# Reshaping a minibinder against a PemK/MazF family toxin

The target is a PemK/MazF family toxin from a type II toxin-antitoxin system of *Faecalibacterium prausnitzii*, possibly just one domain of it.

Target sequence: MNGCFHRGEIYHILPEDNETGSEQYSGRPAIIVSNEANNKFAPTLEVVYLTTKPKKALPTHVSIEAARFRSIALCEQVHTVAKTRVGDYIDKLSKYEVEDVDAAIVISLGLENALAAARK

Starting minibinder, 85 residues: SEAEERREAQKEILAGVKEKLQELAFQLRDYGMEKQDEQAHKYLRATMFLMAAPSVPDEKVVSHVKRVDAFVAKARPELAAKIAQ

This is the structural model for those sequences.
Amino acid sequence: MNGCFHRGEIYHILPEDNETGSEQYSGRPAIIVSNEANNKFAPTLEVVYLTTKPKKALPTHVSIEAARFRSIALCEQVHTVAKTRVGDYIDKLSKYEVEDVDAAIVISLGLENALAAARK
Amino acid sequence: SEAEERREAQKEILAGVKEKLQELAFQLRDYGMEKQDEQAHKYLRATMFLMAAPSVPDEKVVSHVKRVDAFVAKARPELAAKIAQ
């Protein structure tokens, strides 16, 4: 049982109070992508939602098998969510899935050059 | 103009290469997930970066494709036969 949220964990994210519909109560699966210090101390998380809908092959779309159903992580769409919206734990990404998501986020945010410069 | 024609030819080559990179990414993801193969995931991420780049030297792309094709051919011979079609 986690006492804290960790990068690569998948949770249901519950809808905000102003959303309606019974399908909204179960929430939508999302991967935590915020860093560990944020996950421990901040009131919010950065997440990437999963979808089971067909999506084009973009370098920011990552296939995920960690959840109970085949999903695509939409890494071009990072969302800030309050910790109070976090519902049930679902699963966690494998090592390789985390690395694939990391690459997709780097691409989405245009950070390729910044990372290369930092490693020199 | 010749400069414009050259740019259009480059776009056509890059579009064909983009489709090849997408196919390689699909194969690498499928193999990497099935076998938990570190090298397949490294090639996948390199392929993703090439797909996203606004421009890449043709020689660098060709070199990458050759390396990945050789890797896939050893890992999944049935897929190598489809690629060669």

The site centres on a target helix that presents Tyr96, the acidic pair Glu99 and Asp100, and then the nonpolar Ala103, Ala104, Val106 and Ile107. Alongside runs a stretch of loop and strand from Ala57 to Glu65. The starting binder meets this surface mainly with its second helix.

All structures and binding outcomes here are computed from modelled interfaces, not measured. Every swap is in the binder, and each candidate is compared with the current lead, initially the starting design.

## Gln22Tyr and Arg45Phe

Gln22, in the first helix, grazes target Ala57. Arg45, in the second, forms salt bridges with target Glu99 and Asp100 and touches Ala103. The candidate is predicted to bind more weakly and is dropped. It has no reliable placement, but phenylalanine cannot pair with the two carboxylates, a likely cost.

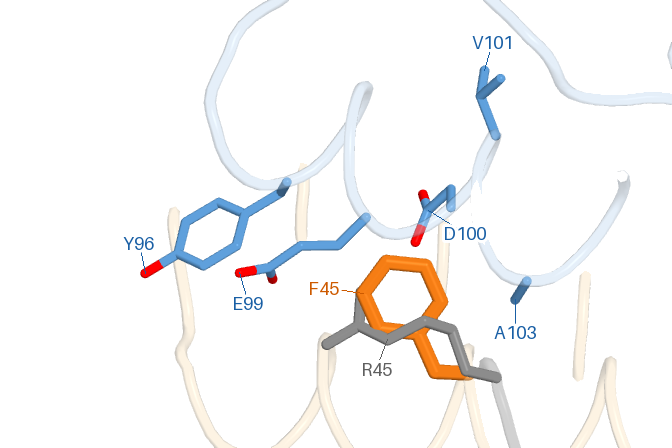
Arg45Phe laid onto the earlier pose near target Glu99, Asp100 and Ala103, with the old side chain gray, the new one orange and target residues blue. Here and below, any dashes link polar atoms that lie close in one sampled model; the discussion ignores those that don't recur across predictions.

## Phe26Ala and Asp30Gly

Neither Phe26, in the first helix, nor Asp30, in the following loop, steadily touches the target. Predicted binding is much stronger, and this becomes the current lead.

The binder shifts, bringing Ala26 against target Glu65, while Gly30 stays free. Binder Lys18 now hydrogen-bonds to the backbone of target His61, Gln22 meets target Ser63, and Arg29 leaves that serine for a salt bridge with target Glu97. Binder Met33 and Gln36 lose their contacts. Shedding bulk and loosening the loop may let the binder settle better, though the two effects cannot be separated.

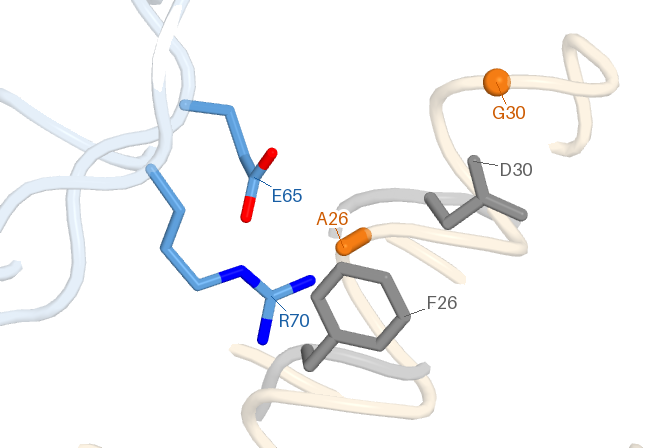
Phe26Ala and Asp30Gly near target Glu65 and Arg70, with the old binder laid onto the new pose.

## Asp37Lys and Ala40Leu

In the second helix, Asp37 rests against target Tyr96, while Ala40 has no steady partner. Predicted affinity increases, and both swaps join the current lead.

Lys37 keeps the tyrosine contact, and Leu40 stays off the target. Binder Glu34 gains a hydrogen bond to target Tyr96, and Arg29 moves from target Glu97 to Glu65. A positive charge may suit this acidic neighbourhood, or leucine may steady the helix.

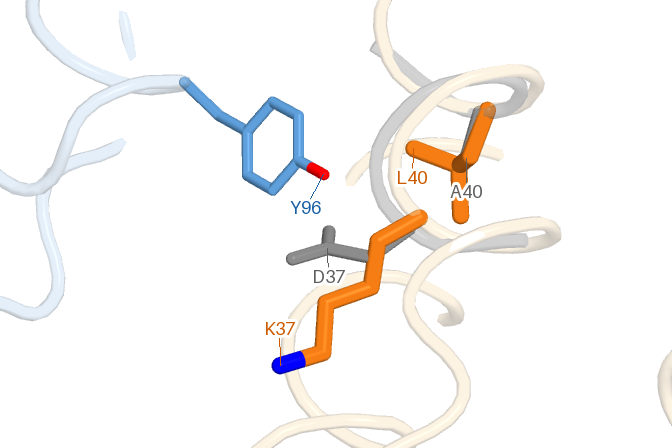
Asp37Lys and Ala40Leu, shown with target Tyr96.

## Gln27Glu and Ala73Glu

Gln27, in the first helix, and Ala73, in the third, make no lasting target contact. Predicted binding is essentially unchanged, so the current lead stays. Neither glutamate engages the target, and a new salt bridge from binder Glu23 to target Arg70 brings no evident benefit.

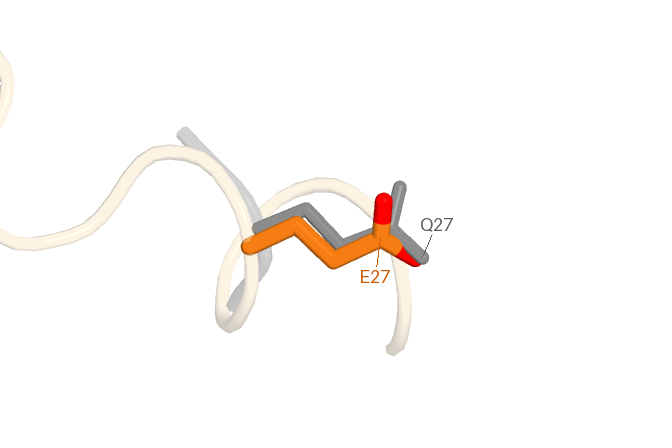
Gln27Glu, with no target residue near enough to draw.

## Ala25Arg and Arg45Trp

Ala25, in the first helix, is off the interface, whereas Arg45 pairs with target Glu99 and Asp100. This candidate is predicted to bind far more weakly and is discarded. No dependable pose emerges. Again, a ring probably cannot replace arginine's charge, though Arg25 may contribute.

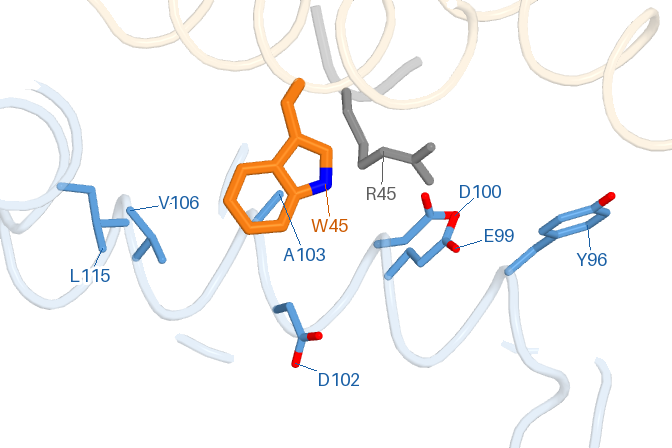
Arg45Trp among target residues including Glu99, Asp100, Ala103 and Val106.

## Ala3Glu and Lys18Leu

In the first helix, Ala3 has no target partner, while Lys18 hydrogen-bonds to the backbone of target Leu58 and His61. Predicted affinity holds about level, and neither swap is kept. Glu3 stays free. Leu18 and binder Glu19 lean on target Ala57, while binder Met51 and Ala52 lose target Leu58 and Pro59, respectively. New packing may offset what is lost.

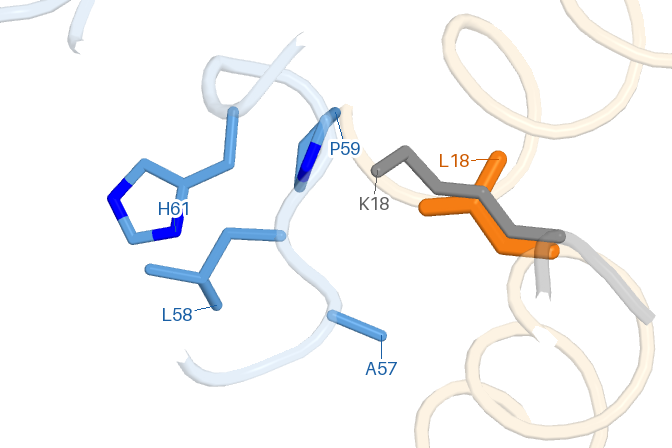
Lys18Leu beside target Ala57, Leu58, Pro59 and His61.

## Glu19Val and Met51Phe

Glu19, in the first helix, brushes target Ala57, and Met51, in the second, lies across target Leu58 and Pro59. Predicted binding is weaker, so the current lead stands. Val19 remains marginal, and Phe51 keeps only the proline. A rigid ring may follow this loop less well than flexible methionine, even though binder Lys18 picks up target Ala57.

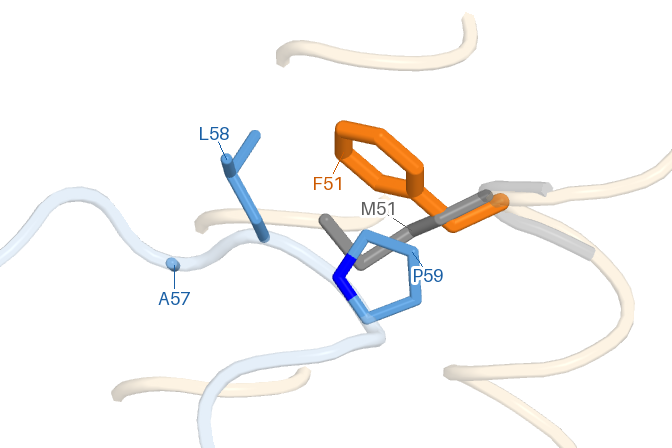
Met51Phe beside target Ala57, Leu58 and Pro59.

## Lys37Ile and Arg45Asn

Lys37 touches target Tyr96, and Arg45 bridges target Glu99 and Asp100. Predicted affinity decreases sharply, and the pair is dropped. Ile37 still meets the tyrosine, but Asn45 only skims the acids and target Ala103. Asparagine is probably too short, besides being neutral, and extra packing by binder Lys18 and Glu34 does not compensate.

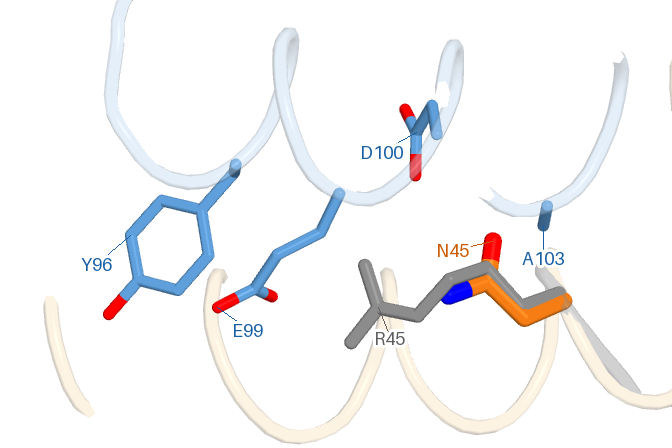
Arg45Asn with target Tyr96, Glu99, Asp100 and Ala103.

## Gln22Ile and Met48Lys

Gln22 sits against target Ser63, while Met48, in the second helix, nestles among target Pro59, Ala103 and Ala104. The candidate is predicted to bind much more weakly and is set aside. Its placement is uncertain, but burying a charge in that nonpolar patch is a plausible penalty.

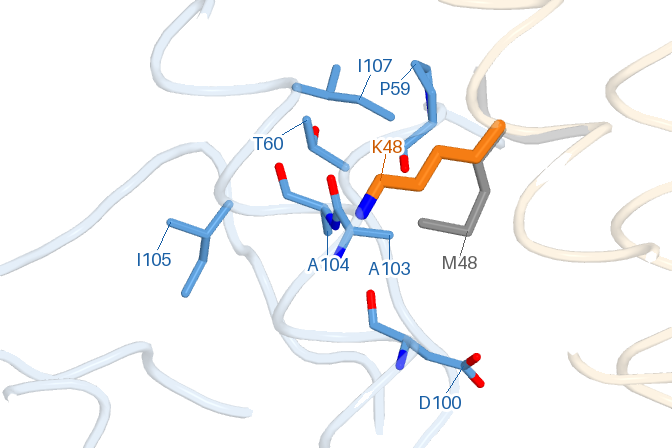
Met48Lys laid onto the earlier pose near target Pro59, Ala103, Ala104 and Ile107.

## Arg29Glu and His41Leu

Arg29, in the loop, forms a salt bridge with target Glu65. His41, in the second helix, touches target Tyr96 and hydrogen-bonds to Asp100. Predicted binding is far weaker, and the current lead remains. There is no trustworthy pose to inspect, but glutamate could repel target Glu65, and leucine cannot supply the hydrogen bond.

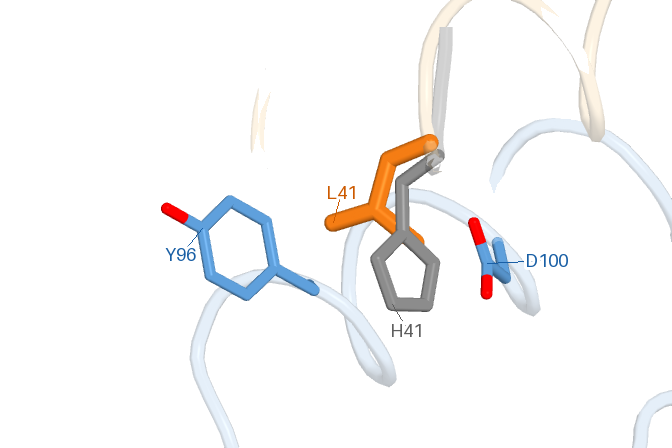
His41Leu laid onto the earlier pose beside target Tyr96 and Asp100.

## Glu34Lys and His41Ser

Glu34, early in the second helix, hydrogen-bonds to target Tyr96, and His41 spans that tyrosine and target Asp100. Predicted affinity decreases greatly, so neither swap stays. The binder finds no convincing position. Serine may be too small to reach both of histidine's partners, and the charge reversal may also disturb the hold on the tyrosine.

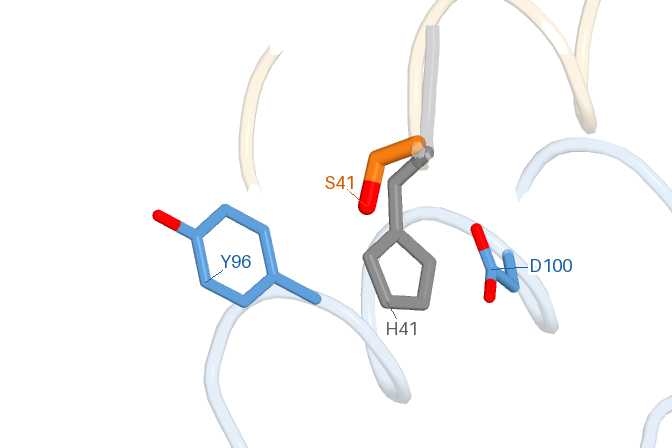
His41Ser laid onto the earlier pose with target Tyr96 and Asp100.

## Ala26Ile and Glu38Val

In the current lead, Ala26 just reaches target Glu65, and Glu38, in the second helix, flanks target Tyr96. The candidate is predicted to bind far more weakly and is dropped. Its pose is unresolved. Both replacements are beta-branched, which helices tend to disfavor, and isoleucine restores bulk at position 26, so either could be responsible.

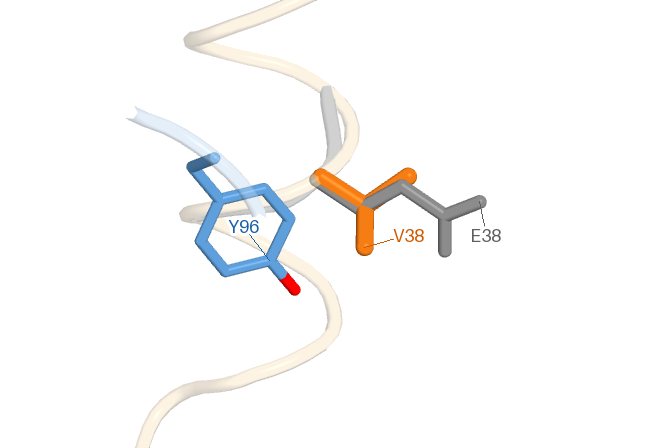
Glu38Val laid onto the earlier pose next to target Tyr96.

## Ala25Ser and Arg29His

Ala25 has no steady partner, and Arg29 pairs with target Glu65. Predicted binding is much weaker, leaving the current lead in place. The binder docks differently, with neither new residue engaging the target. Losing arginine's reach and charge may release the loop.

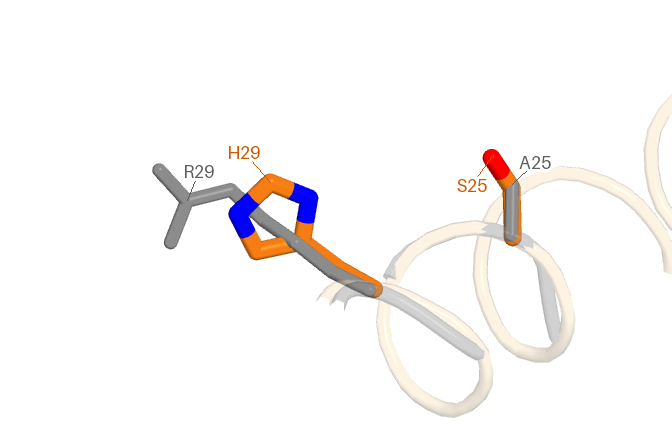
Ala25Ser and Arg29His, with the old binder laid onto the new pose and no target residue close enough to draw.

## Glu19Lys and Lys37Gln

Glu19 lightly contacts target Ala57, and Lys37 lies against target Tyr96. Predicted affinity decreases steeply, and the swaps are discarded. In a different pose, Lys19 has no steady contact and Gln37 grazes target Ala57. These contacts describe the move without explaining it.

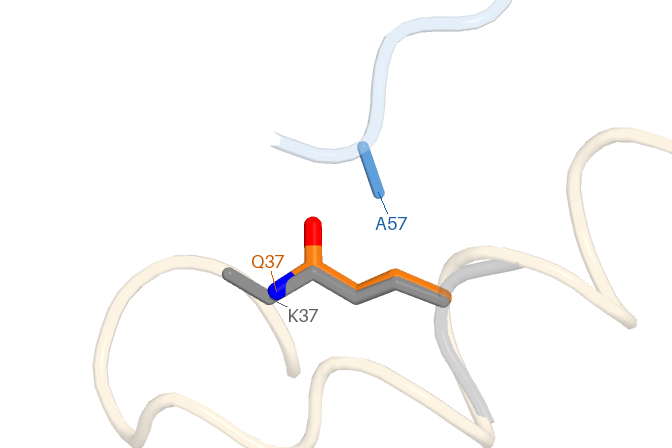
Lys37Gln near target Ala57, with the old binder laid onto the new pose.

## Ala26Glu and Met48Phe

Ala26 skims target Glu65, and Met48 covers target Pro59, Ala103 and Ala104. This candidate is predicted to bind much more weakly and is not kept.

Glu26 gains a backbone hydrogen bond with target Glu65 and a salt bridge with target Arg70. Phe48 keeps the proline but trades both alanines for target Val62 and Asp100. Poorer filling of the nonpolar patch may outweigh the added polar contacts.

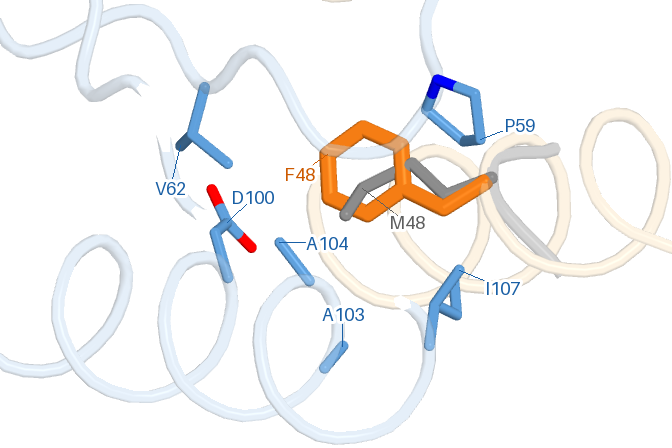
Met48Phe among target Pro59, Val62, Asp100, Ala103, Ala104 and Ile107.

## Ala26Val and Arg45Tyr

Ala26 sits at the fringe of target Glu65, while Arg45 engages target Glu99 and Asp100. Predicted binding is far weaker, and the current lead holds. No clear pose is found. The missing positive charge is again the likely cause, perhaps compounded by valine's bulk.

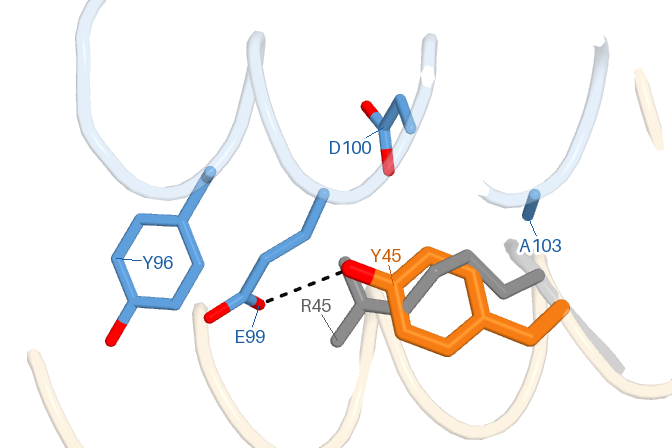
Arg45Tyr near target Tyr96, Glu99, Asp100 and Ala103.

## Arg29Asn and Met48Asp

Arg29 bridges to target Glu65, and Met48 contacts target Pro59, Ala103 and Ala104. Predicted affinity decreases by a wide margin, and the candidate is dropped. Asn29 scarcely reaches the glutamate, Asp48 retains only the proline, and binder Met51 loses target Leu58. Both shorter side chains probably cost something, one a salt bridge and the other hydrophobic packing.

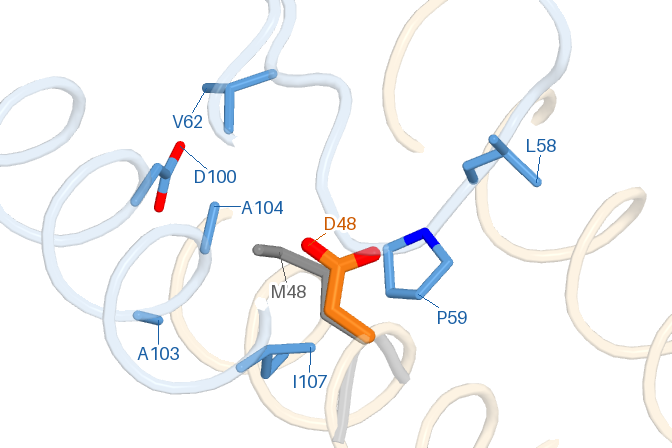
Met48Asp with target residues including Leu58, Pro59, Ala103 and Ala104.

## What this target wants from a binder

The best design carries Phe26Ala, Asp30Gly, Asp37Lys and Ala40Leu. It is predicted to bind far more tightly than the start, with a confidently modelled interface.

Final sequence: SEAEERREAQKEILAGVKEKLQELAAQLRGYGMEKQKEQLHKYLRATMFLMAAPSVPDEKVVSHVKRVDAFVAKARPELAAKIAQ

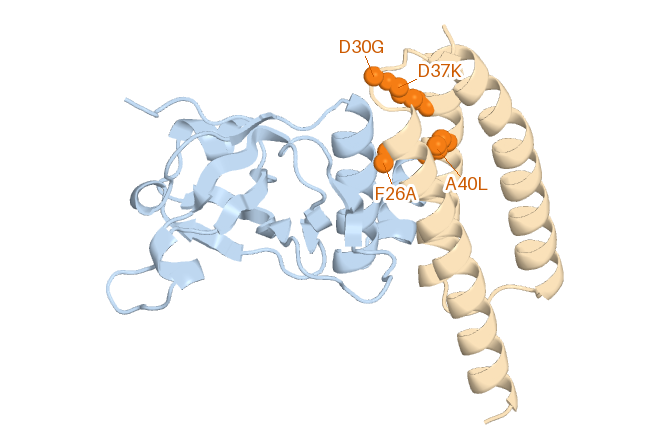
The final complex, with the target pale blue, the binder pale orange and side chains that differ from the start as orange spheres.

The predictions favor a second helix that matches both halves of the site. On the polar half, binder Arg45 offers a long, positive side chain to target Glu99 and Asp100, and binder His41 hydrogen-bonds to that aspartate while joining Glu34, Lys37 and Glu38 around target Tyr96. On the nonpolar half, flexible binder Met48 fits target Pro59, Ala103 and Ala104, and Met51 covers target Leu58 and Pro59. Binder Phe49 and Ala52 extend this packing to target Ile107, though neither is varied.

Elsewhere on the binder, the predictions favor small residues at 26 and 30, and arginine at 29 facing target Glu65. Binder Lys18 and Gln22 line the target's loop and strand, and position 18 appears to tolerate leucine.

They disfavor aromatic or short neutral residues at 45, charges or a rigid ring at 48, replacing His41 or Arg29, and renewed bulk at 26. Because the swaps come in pairs, these preferences remain inferences, firmest where several replacements agree.